The target is a bacterial DNA alkylation repair protein, and the binder is a nanobody. Residues are numbered sequentially along each chain as shown.

Target sequence: MQLEEVMQQLEKYGTEQNRKTFKNHGAKEPLFGVSFANLKLLKKKIKKNHDLANSLWETKNMDAMTLATMILDPKKLTSEQLNRWVQQVDYY
Starting nanobody sequence: QVQLVESGGGVVQPGRSLRLSCAASGSISSLFLLGWYRQAPGKQRELVASIFDGDDYTNYADSVKGRFTISRDNSKNTMYLQMNSLKPEDTAVYYCYAFMWQISHGGSAHLAAYWGQGTQVTVSS

Computed backbone of the complex, before any changes:
Amino acid sequence: MQLEEVMQQLEKYGTEQNRKTFKNHGAKEPLFGVSFANLKLLKKKIKKNHDLANSLWETKNMDAMTLATMILDPKKLTSEQLNRWVQQVDYY
Amino acid sequence: QVQLVESGGGVVQPGRSLRLSCAASGSISSLFLLGWYRQAPGKQRELVASIFDGDDYTNYADSVKGRFTISRDNSKNTMYLQMNSLKPEDTAVYYCYAFMWQISHGGSAHLAAYWGQGTQVTVSS
């Protein structure tokens, strides 16, 4: 699957109810409000694809970034990339 | 919420070993990855090592490859960093961190990172 197709699927899976719940727990725009169960369905179709994971991360969409972490290839993840991704995520 | 508590830091001579521990508590069932960062005085925090949940694939900074080993004890929710052949340049505060999917009511998920308080490692003659 290519980036555009994945983004269309993410938007299709999103719901306003999930968007509200997600924002109430600190999530930031842009986001579609995709459940973890539906992210796992996309993970099963995509499997591992590190280039797509990079592209999804760069959209800055919260659902896309979560999916990126589910489909990345650990063997291809550099320490520099991981450091950059960790710095972009809120922590408590 | 997740709490991370480091231990095992100290002062040692060059060439010696230390083993750091990071105990994790709280809702860790959606864990993606655990790891160690370090920060030396006047420097930026740098990634040292990470281990992926599930497949236990590991990643290391070039400066520690072959000397440091990250591992987990599945029964204790504890991560370790075995630090061998320590050098003065390894002197830093070492932080454990967790990168995880936070699953909210309704099944929505988002990424979160959690950090420990840090433990000092000093390598000097």
């Amino acid at each position: 699957m290519q980036l555009e197709e994945v983004m269309q699927q993410l938007e299709k899976y999103g719901t306003e109810q999930n968007r509200k719940t997600f924002k109430n727990h600190g999530a930031k725009e842009p986001l579609f409000g995709v459940s973890f169960a539906n992210l796992k369905l996309l993970k099963k179709k995509i499997k591992k694809n590190h280039d797509l994971a990079n592209s999804l991360w760069e959209t800055k969409n919260m659902d896309a970034m979560t999916l990126a972490t589910m489909i990345l290839d650990p063997k291809k993840l550099t320490s520099e990339q991981l450091n950059r991704w960790v710095q972009q995520v809120d922590y408590y | 919420q997740v709490q991370l508590v480091e231990s095992g830091g100290g002062v040692v001579q060059p060439g010696r070993s230390l083993r750091l521990s990071c105990a994790a508590s709280g809702s860790i069932s959606s864990l993606f990855l655990l790891g160690w960062y370090r920060q030396a005085p006047g420097k930026q925090r740098e990634l040292v090592a990470s281990i992926f949940d599930g497949d236990d694939y590991t990643n290391y900074a070039d400066s520690v490859k072959g000397r440091f080993t990250i591992s987990r004890d599945n029964s204790k929710n504890t991560m370790y960093l075995q630090m061998n052949s320590l050098k003065p340049e390894d002197t830093a505060v070492y932080y454990c961190y967790a990168f995880m999917w936070q699953i909210s009511h309704g099944g929505s998920a988002h990424l979160a990172a959690y950090w420990g308080q840090g433990t000092q490692v000093t390598v000097s003659s």

All structures and binding outcomes described here were computed, not measured, and any of them could be wrong.

The first design carried two swaps, L33V in CDR1 and G106S in CDR3. In our computational screen, the pair was predicted to leave binding about unchanged, so the starting nanobody stayed the current lead. The binder's L33 had rested against the target's L82, and the shorter V33 only grazed it. S106 made slight contact with the target's N18 and T21, where G106 had brushed N18 alone. The binder's F52 also lost its contact with L72. The L82 contact may simply contribute little.

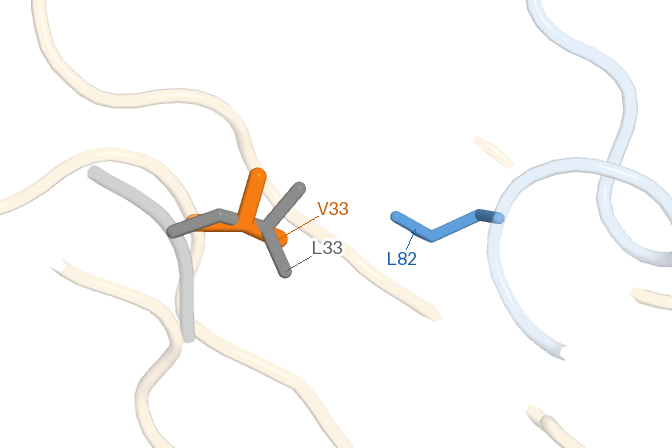
Close-up of L33V, with the old side chain in gray, the new one in orange and the target's L82 in blue. These views use one predicted model apiece and draw its polar contacts as dashes; only those that persist from model to model count as bonds in the text.

The next design took the same CDR1 position in the other direction, with the single swap L33Y. The variant's predicted affinity for the target was maintained, near enough, and the current lead did not change. Y33 kept the contact with the target's L82 that L33 had made. Tyrosine brings an aromatic ring and a hydroxyl, and the ring probably covers L82 about as well as leucine does, with no visible new partner for the hydroxyl.

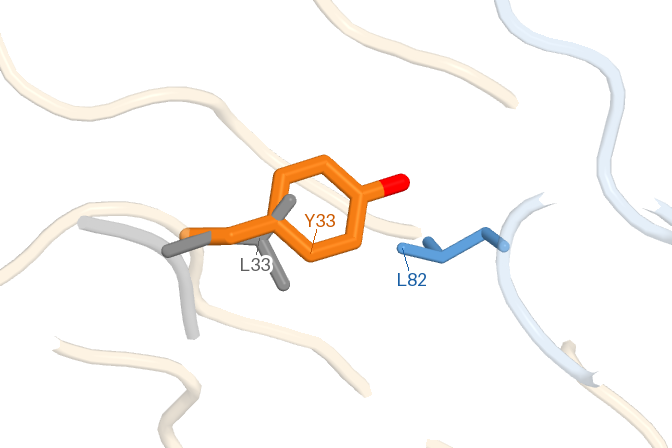
Close-up of L33Y beside the target's L82.

Two swaps came together in the next design: Y57M in CDR2 and F99Y in CDR3. This variant of the binder was predicted to engage the target less strongly than the current lead did, and it was set aside. The listed contacts do not explain the drop. M57 still touched the target's P74 and K75, and Y99 still lay against V86 and V89. One possibility is that the added hydroxyl of Y99 sits poorly beside those two valines, but the swaps were not separated.

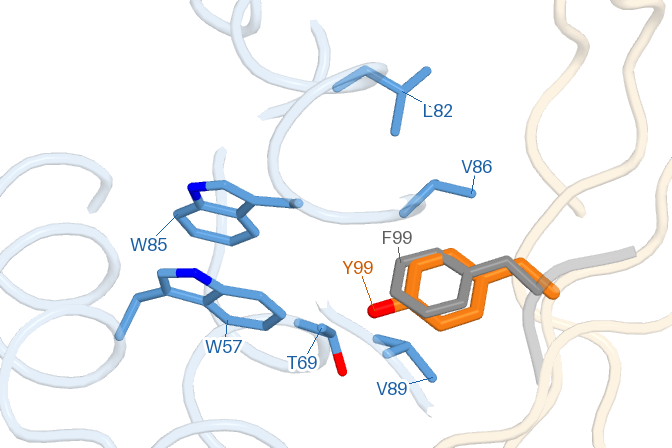
Close-up of F99Y, with the target's W57, T69, L82, W85, V86 and V89.

Y57L, in CDR2, was then paired with G107A in CDR3. In our computational screen, this design was predicted to leave binding about unchanged, and the current lead stood. L57 kept its contact with the target's P74 but lost the one with K75. A107 preserved the backbone-to-backbone hydrogen bond with F36 that G107 had made. That bond does not involve the side chain, which probably explains why a small methyl group was tolerated.

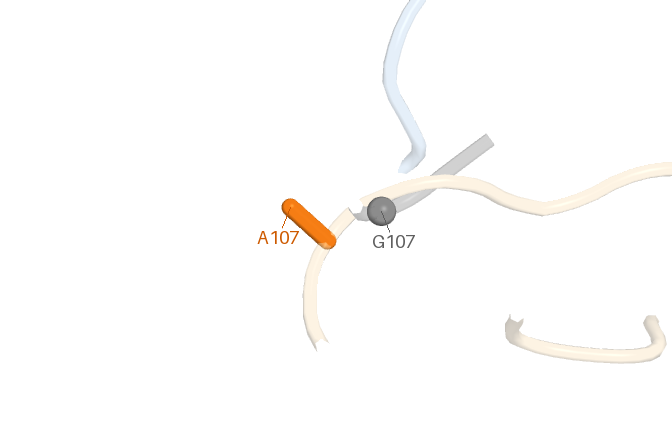
Close-up of G107A, where no target residue lies close enough to be drawn.

S108Y put a large aromatic side chain in CDR3 in place of a small polar one. The variant's predicted affinity for the target was roughly maintained, so the current lead was kept. S108 had touched the target's F22; Y108 touched F22 and also reached A27. Meanwhile the binder's L111 lost its contact with M65. The gain in one place may have been offset by the loss in the other.

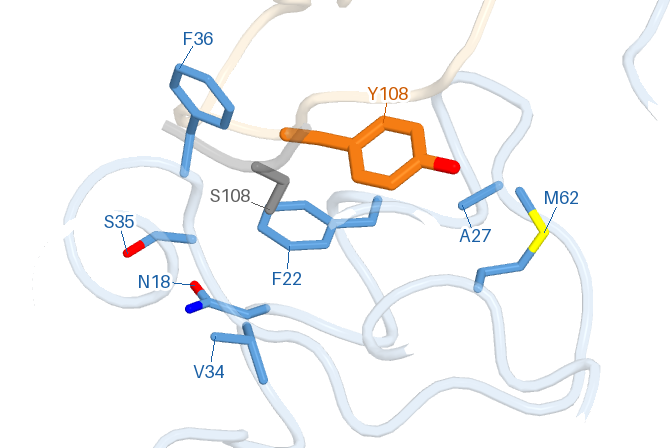
Close-up of S108Y, with the target's N18, F22, A27, V34, S35, F36 and M62.

The next design combined F32M in CDR1 with F99E and L111D in CDR3. This variant was predicted to engage the target far less strongly than the current lead did, and it was not carried forward. F32 had touched T69 and L72, F99 had covered V86 and V89, and L111 had been surrounded by W57, M65, T66, T69 and V89. The model could not place the variant reliably, so no new contacts can be read. Two negative charges in a largely nonpolar area are the likely problem, though the three swaps cannot be told apart.

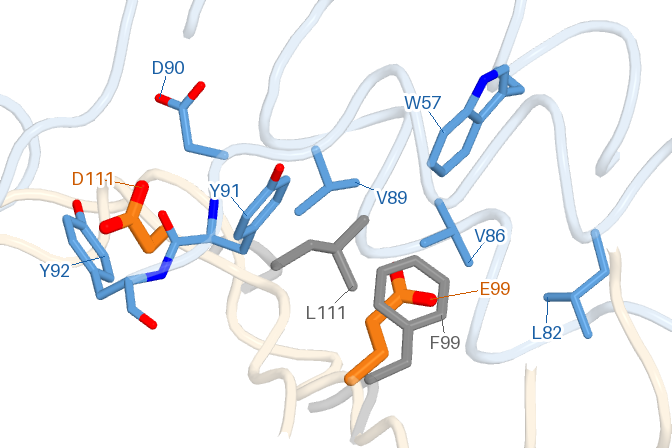
Close-up of L111D and F99E, laid onto the earlier design's pose, near the target's W57, L82, V86, V89, D90, Y91 and Y92.

Three CDR3 swaps followed in one design: W101H, H105T and L111A. In our computational screen, the set was predicted to leave binding about unchanged, and the current lead remained. H101 kept the hydrogen bond to the target's T69 and the contacts with F36 and M70, exchanging packing against T69 for T66. T105 lost a faint contact with T21. A111 gave up all of L111's side-chain contacts, but its backbone formed a hydrogen bond to T66, and the binder's H110 newly touched M62. These gains may have compensated for the smaller side chain.

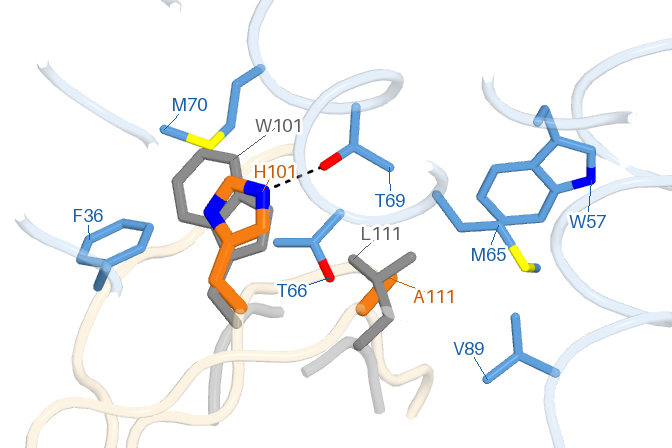
Close-up of L111A and W101H, with the target's F36, W57, M65, T66, T69, M70 and V89.

F32L was tested alone in CDR1. The variant's predicted affinity for the target increased, and it became the current lead. F32 had touched the target's T69 and L72, while L32 kept only T69. The contacts therefore do not explain the gain, since the new side chain makes fewer of them. Leucine is still nonpolar but less bulky than phenylalanine, and it may simply fit this spot with less strain.

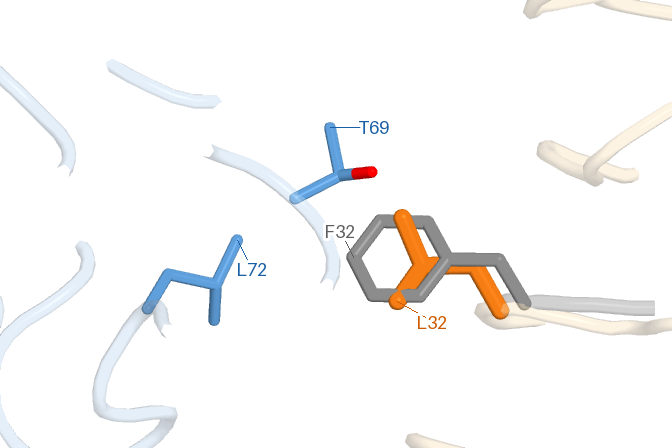
Close-up of F32L beside the target's T69 and L72.

On that new lead, F99N, I103R and L111Y were introduced together, all in CDR3. This variant was predicted to engage the target far less strongly than the current lead did, and it was dropped. F99 had touched T69, L82, V86 and V89; I103 had rested on F36; L111 had held its place among W57, M65, T66, T69 and V89. No reliable placement emerged for the variant. Polar asparagine and charged arginine are poor replacements for nonpolar side chains here, which may account for the loss, but the share of each swap is unknown.

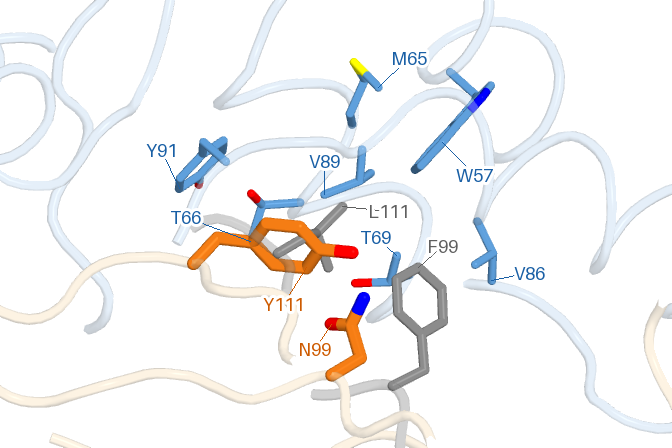
Close-up of L111Y and F99N, with the target's W57, M65, T66, T69, V86, V89 and Y91.

W101Y, S104L and A113V, again all in CDR3, made up the next design. In our computational screen, the trio was predicted to strengthen binding by a large margin, and it became the current lead. Y101 kept W101's hydrogen bond to T69 and its contacts with F36, T69 and M70, and added T66. S104 had only grazed T21 and H25, whereas L104 lay firmly against both and against F22. V113 gave up a backbone hydrogen bond with Y92 but covered V86, V89 and D90. Added nonpolar surface at 104 and 113 is a plausible source of the gain, though none of the three was tested alone.

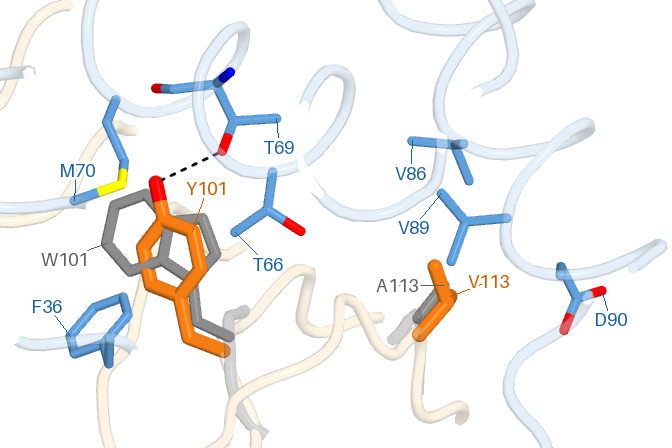
Close-up of W101Y and A113V, with the target's F36, T66, T69, M70, V86, V89 and D90.

The single swap S50L enlarged a small CDR2 side chain. The variant's predicted affinity for the target decreased sharply, and the current lead was retained. Both S50 and L50 made only marginal contact with the target's L82. The changes appeared around them: the binder's Y37 lost V86, L47 lost N83 and N59 lost S79. Leucine is much larger than serine, and its bulk probably disturbed these neighbors without earning a contact of its own.

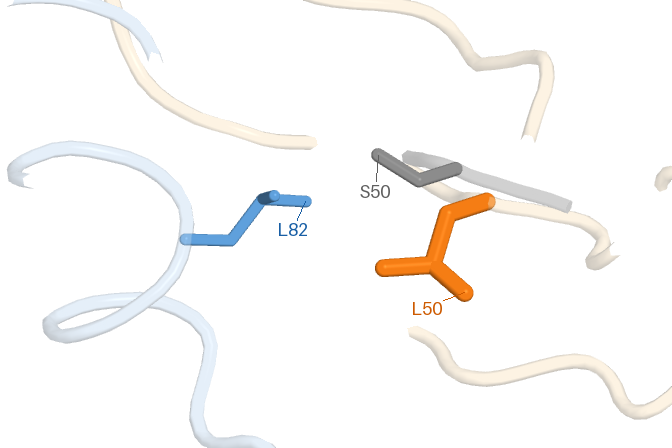
Close-up of S50L beside the target's L82.

D55A in CDR2 was then joined by Y101L and L111F in CDR3. This variant was predicted to engage the target far less strongly than the current lead did, and it went no further. A55 touched P74 more fully than D55 had. L101, however, kept only M70, losing F36, T66, T69 and the hydrogen bond to T69. F111 gained M62 but lost T69, and F99 shifted from L82 toward W57, T69 and W85. Leucine cannot replace tyrosine's side-chain hydrogen bond, a likely part of the loss, but the swaps were not isolated.

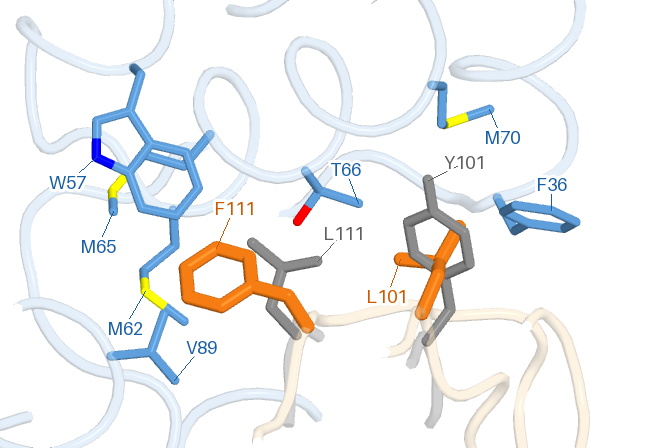
Close-up of L111F and Y101L, with the target's F36, W57, M62, M65, T66, M70 and V89.

The next design paired G107D with H110M, both in CDR3. In our computational screen, the pair was predicted to strengthen binding, and it became the current lead. D107 retained the backbone hydrogen bond with F36, touched F36 with its side chain and hydrogen-bonded to the backbone of A37. H110 had only skimmed H25, while M110 rested on F22, H25 and A27. Methionine's long nonpolar side chain suits such a surface, so it may have helped, but the two swaps arrived together.

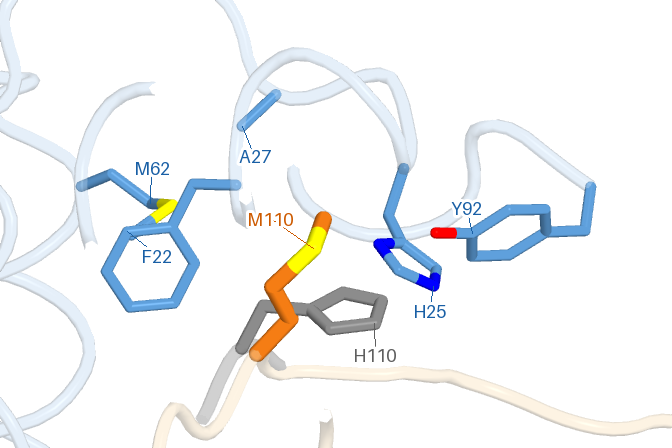
Close-up of H110M, with the target's F22, H25, A27, M62 and Y92.

D107K reversed the charge at the CDR3 position just altered. The variant's predicted affinity for the target was about maintained, and the current lead kept D107. K107 preserved the backbone hydrogen bond with F36 but lost the side-chain contact with F36 and the hydrogen bond to A37's backbone. Those side-chain interactions therefore seem to add little to the prediction.

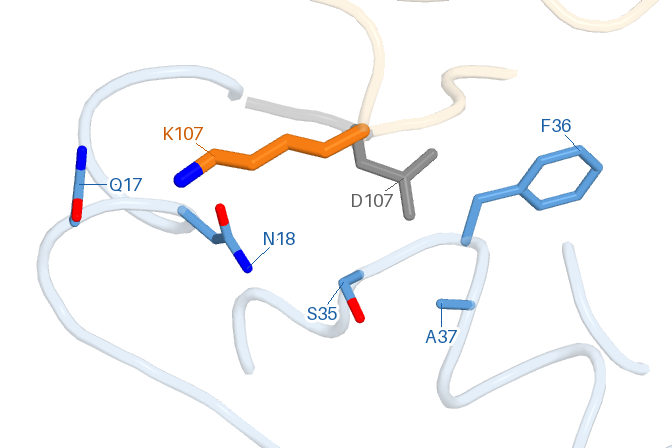
Close-up of D107K, with the target's Q17, N18, S35, F36 and A37.

Y57W exchanged one aromatic side chain for a larger one in CDR2. This variant was predicted to engage the target about as strongly as the current lead did, so nothing was carried forward. W57 touched the target's P74 and K75, just as Y57 had. The larger ring found no additional partner, which fits the flat result.

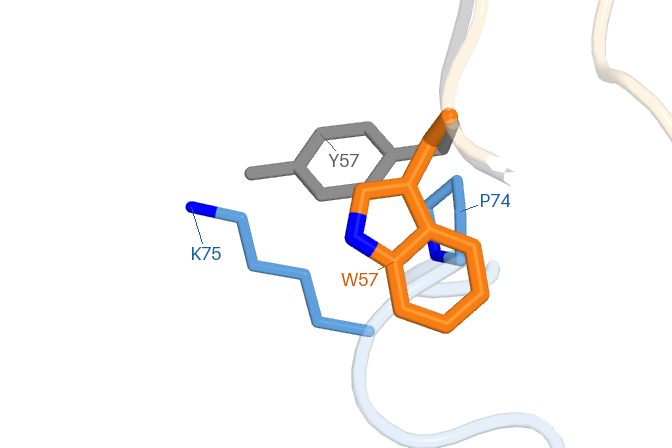
Close-up of Y57W beside the target's P74 and K75.

Y57T in CDR2 was combined with F99M and S108R in CDR3. In our computational screen, the set was predicted to leave binding about unchanged, and the current lead stayed in place. T57 still met P74 and K75. M99 kept V89 but lost L82 and V86. R108 retained S108's hydrogen bond to N18 and its contact with F22, and added N18 and T21. Elsewhere, L104 lost T21 and L111 lost M65. Arginine's longer reach may have offset some of these losses.

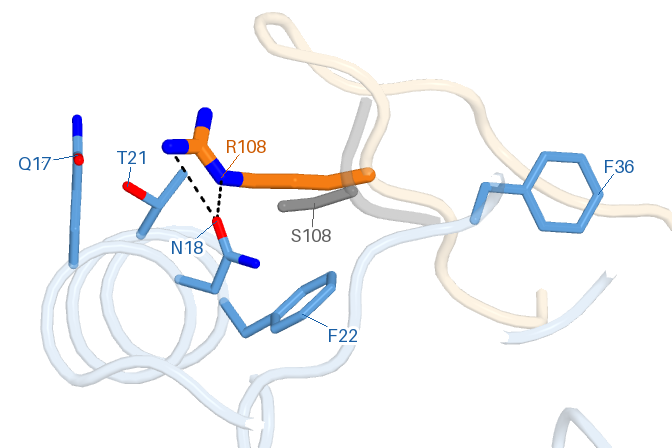
Close-up of S108R, with the target's Q17, N18, T21, F22 and F36.

S30N in CDR1 and A109V in CDR3 formed the next design. The variant's predicted affinity for the target was more or less maintained, and the current lead was unchanged. S30 had no lasting contact with the target, and N30 only brushed F36. V109 rested on F36 as A109 had. Valine is only modestly larger than alanine, and here the extra bulk brought no new contact.

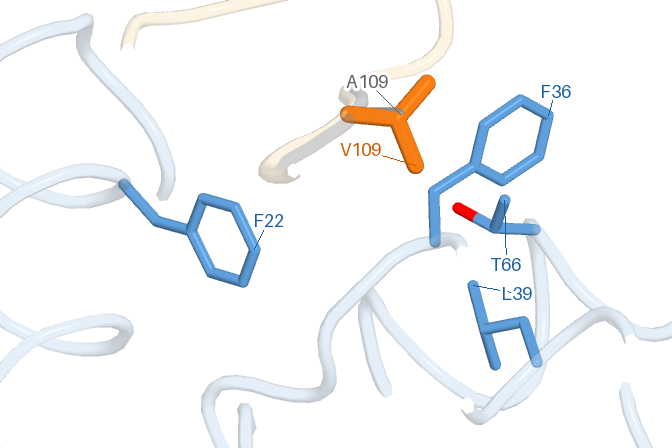
Close-up of A109V, with the target's F22, F36, L39 and T66.

L33V in CDR1 then came with Y101W and H105G in CDR3. This variant was predicted to engage the target about as strongly as the current lead did, and it was not adopted. V33 again only grazed L82. W101 kept the hydrogen bond to T69 and the contacts with F36, T69 and M70, losing T66. G105 gave up a faint touch on T21. D107 gained S35, while F52 lost L72 and M110 lost F22. Tryptophan, like tyrosine, is aromatic and can hydrogen-bond, which may be why the exchange at 101 was tolerated.

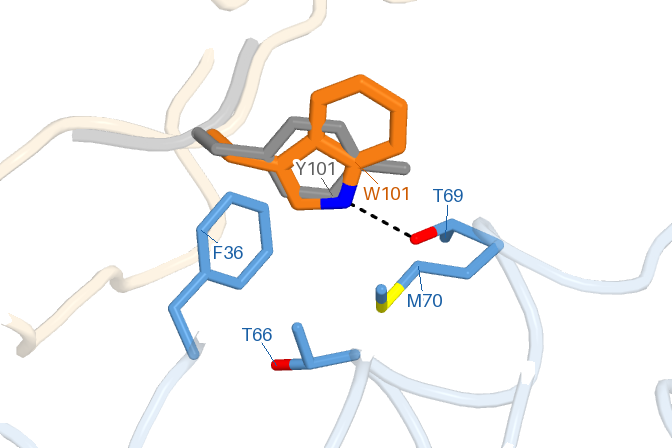
Close-up of Y101W, with the target's F36, T66, T69 and M70.

F52L in CDR2 was joined by L104I and D107M in CDR3. In our computational screen, this design was predicted to weaken binding, and the current lead was kept. L52 held P74 but lost L72 and L77. I104 kept T21 and H25 but lost F22. M107 retained only the backbone hydrogen bond with F36, and S108 lost its hydrogen bond to N18. Reduced nonpolar contact at 52 and 104 is a reasonable suspect, but the swaps were not separated.

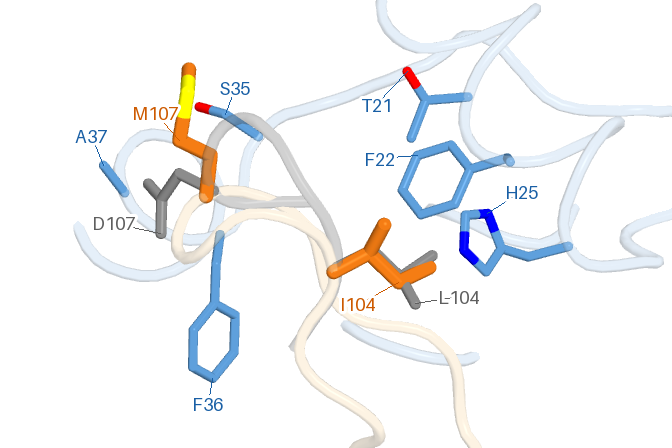
Close-up of L104I and D107M, with the target's T21, F22, H25, S35, F36 and A37.

The best design overall was therefore the one that added G107D and H110M to F32L, W101Y, S104L and A113V. It was predicted to bind far more strongly than the starting nanobody.

Final nanobody sequence: QVQLVESGGGVVQPGRSLRLSCAASGSISSLLLLGWYRQAPGKQRELVASIFDGDDYTNYADSVKGRFTISRDNSKNTMYLQMNSLKPEDTAVYYCYAFMYQILHGDSAMLAVYWGQGTQVTVSS

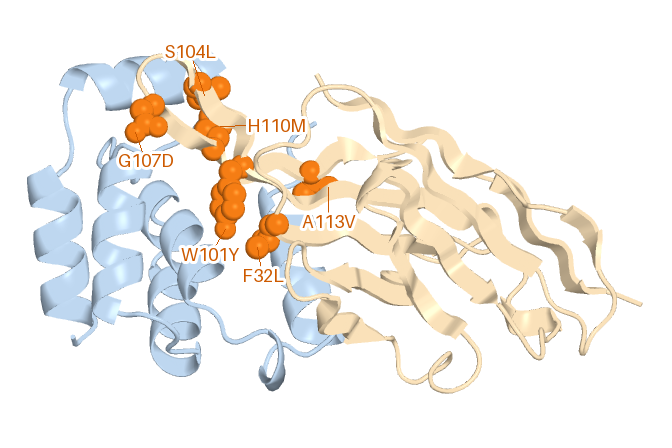
The whole final complex, with the target in pale blue, the binder in pale orange and the side chains that differ from the start shown as orange spheres.

The predictions favor a binder that covers this target's nonpolar helical surface mainly with CDR3. Position 99 wants a nonpolar side chain against L82, V86 and V89: methionine was tolerated, while designs with asparagine or glutamate there fell sharply, always with other swaps. Position 101 favors a ring that can also hydrogen-bond to T69; tyrosine, tryptophan and histidine all served in some context, whereas leucine appeared in a much weaker design. Leucine is the safest choice at 111. Alanine was tolerated once, but aspartate, tyrosine and phenylalanine each appeared in designs that dropped steeply. Leucine at 104, valine at 113 and methionine at 110 add nonpolar contact, though their individual shares remain unproven.

Elsewhere, leucine at 32 is favored on its own evidence, even though its contacts do not say why. Position 50 should stay small, since leucine alone was predicted to be costly there. Phenylalanine at 52 is worth keeping, with some doubt. Positions 33, 57, 107 and 108 accepted varied side chains with little predicted change, which makes them better places to adjust other properties than to seek affinity. Above all, the predictions advise against putting charged or strongly polar groups where the binder meets the target's nonpolar residues.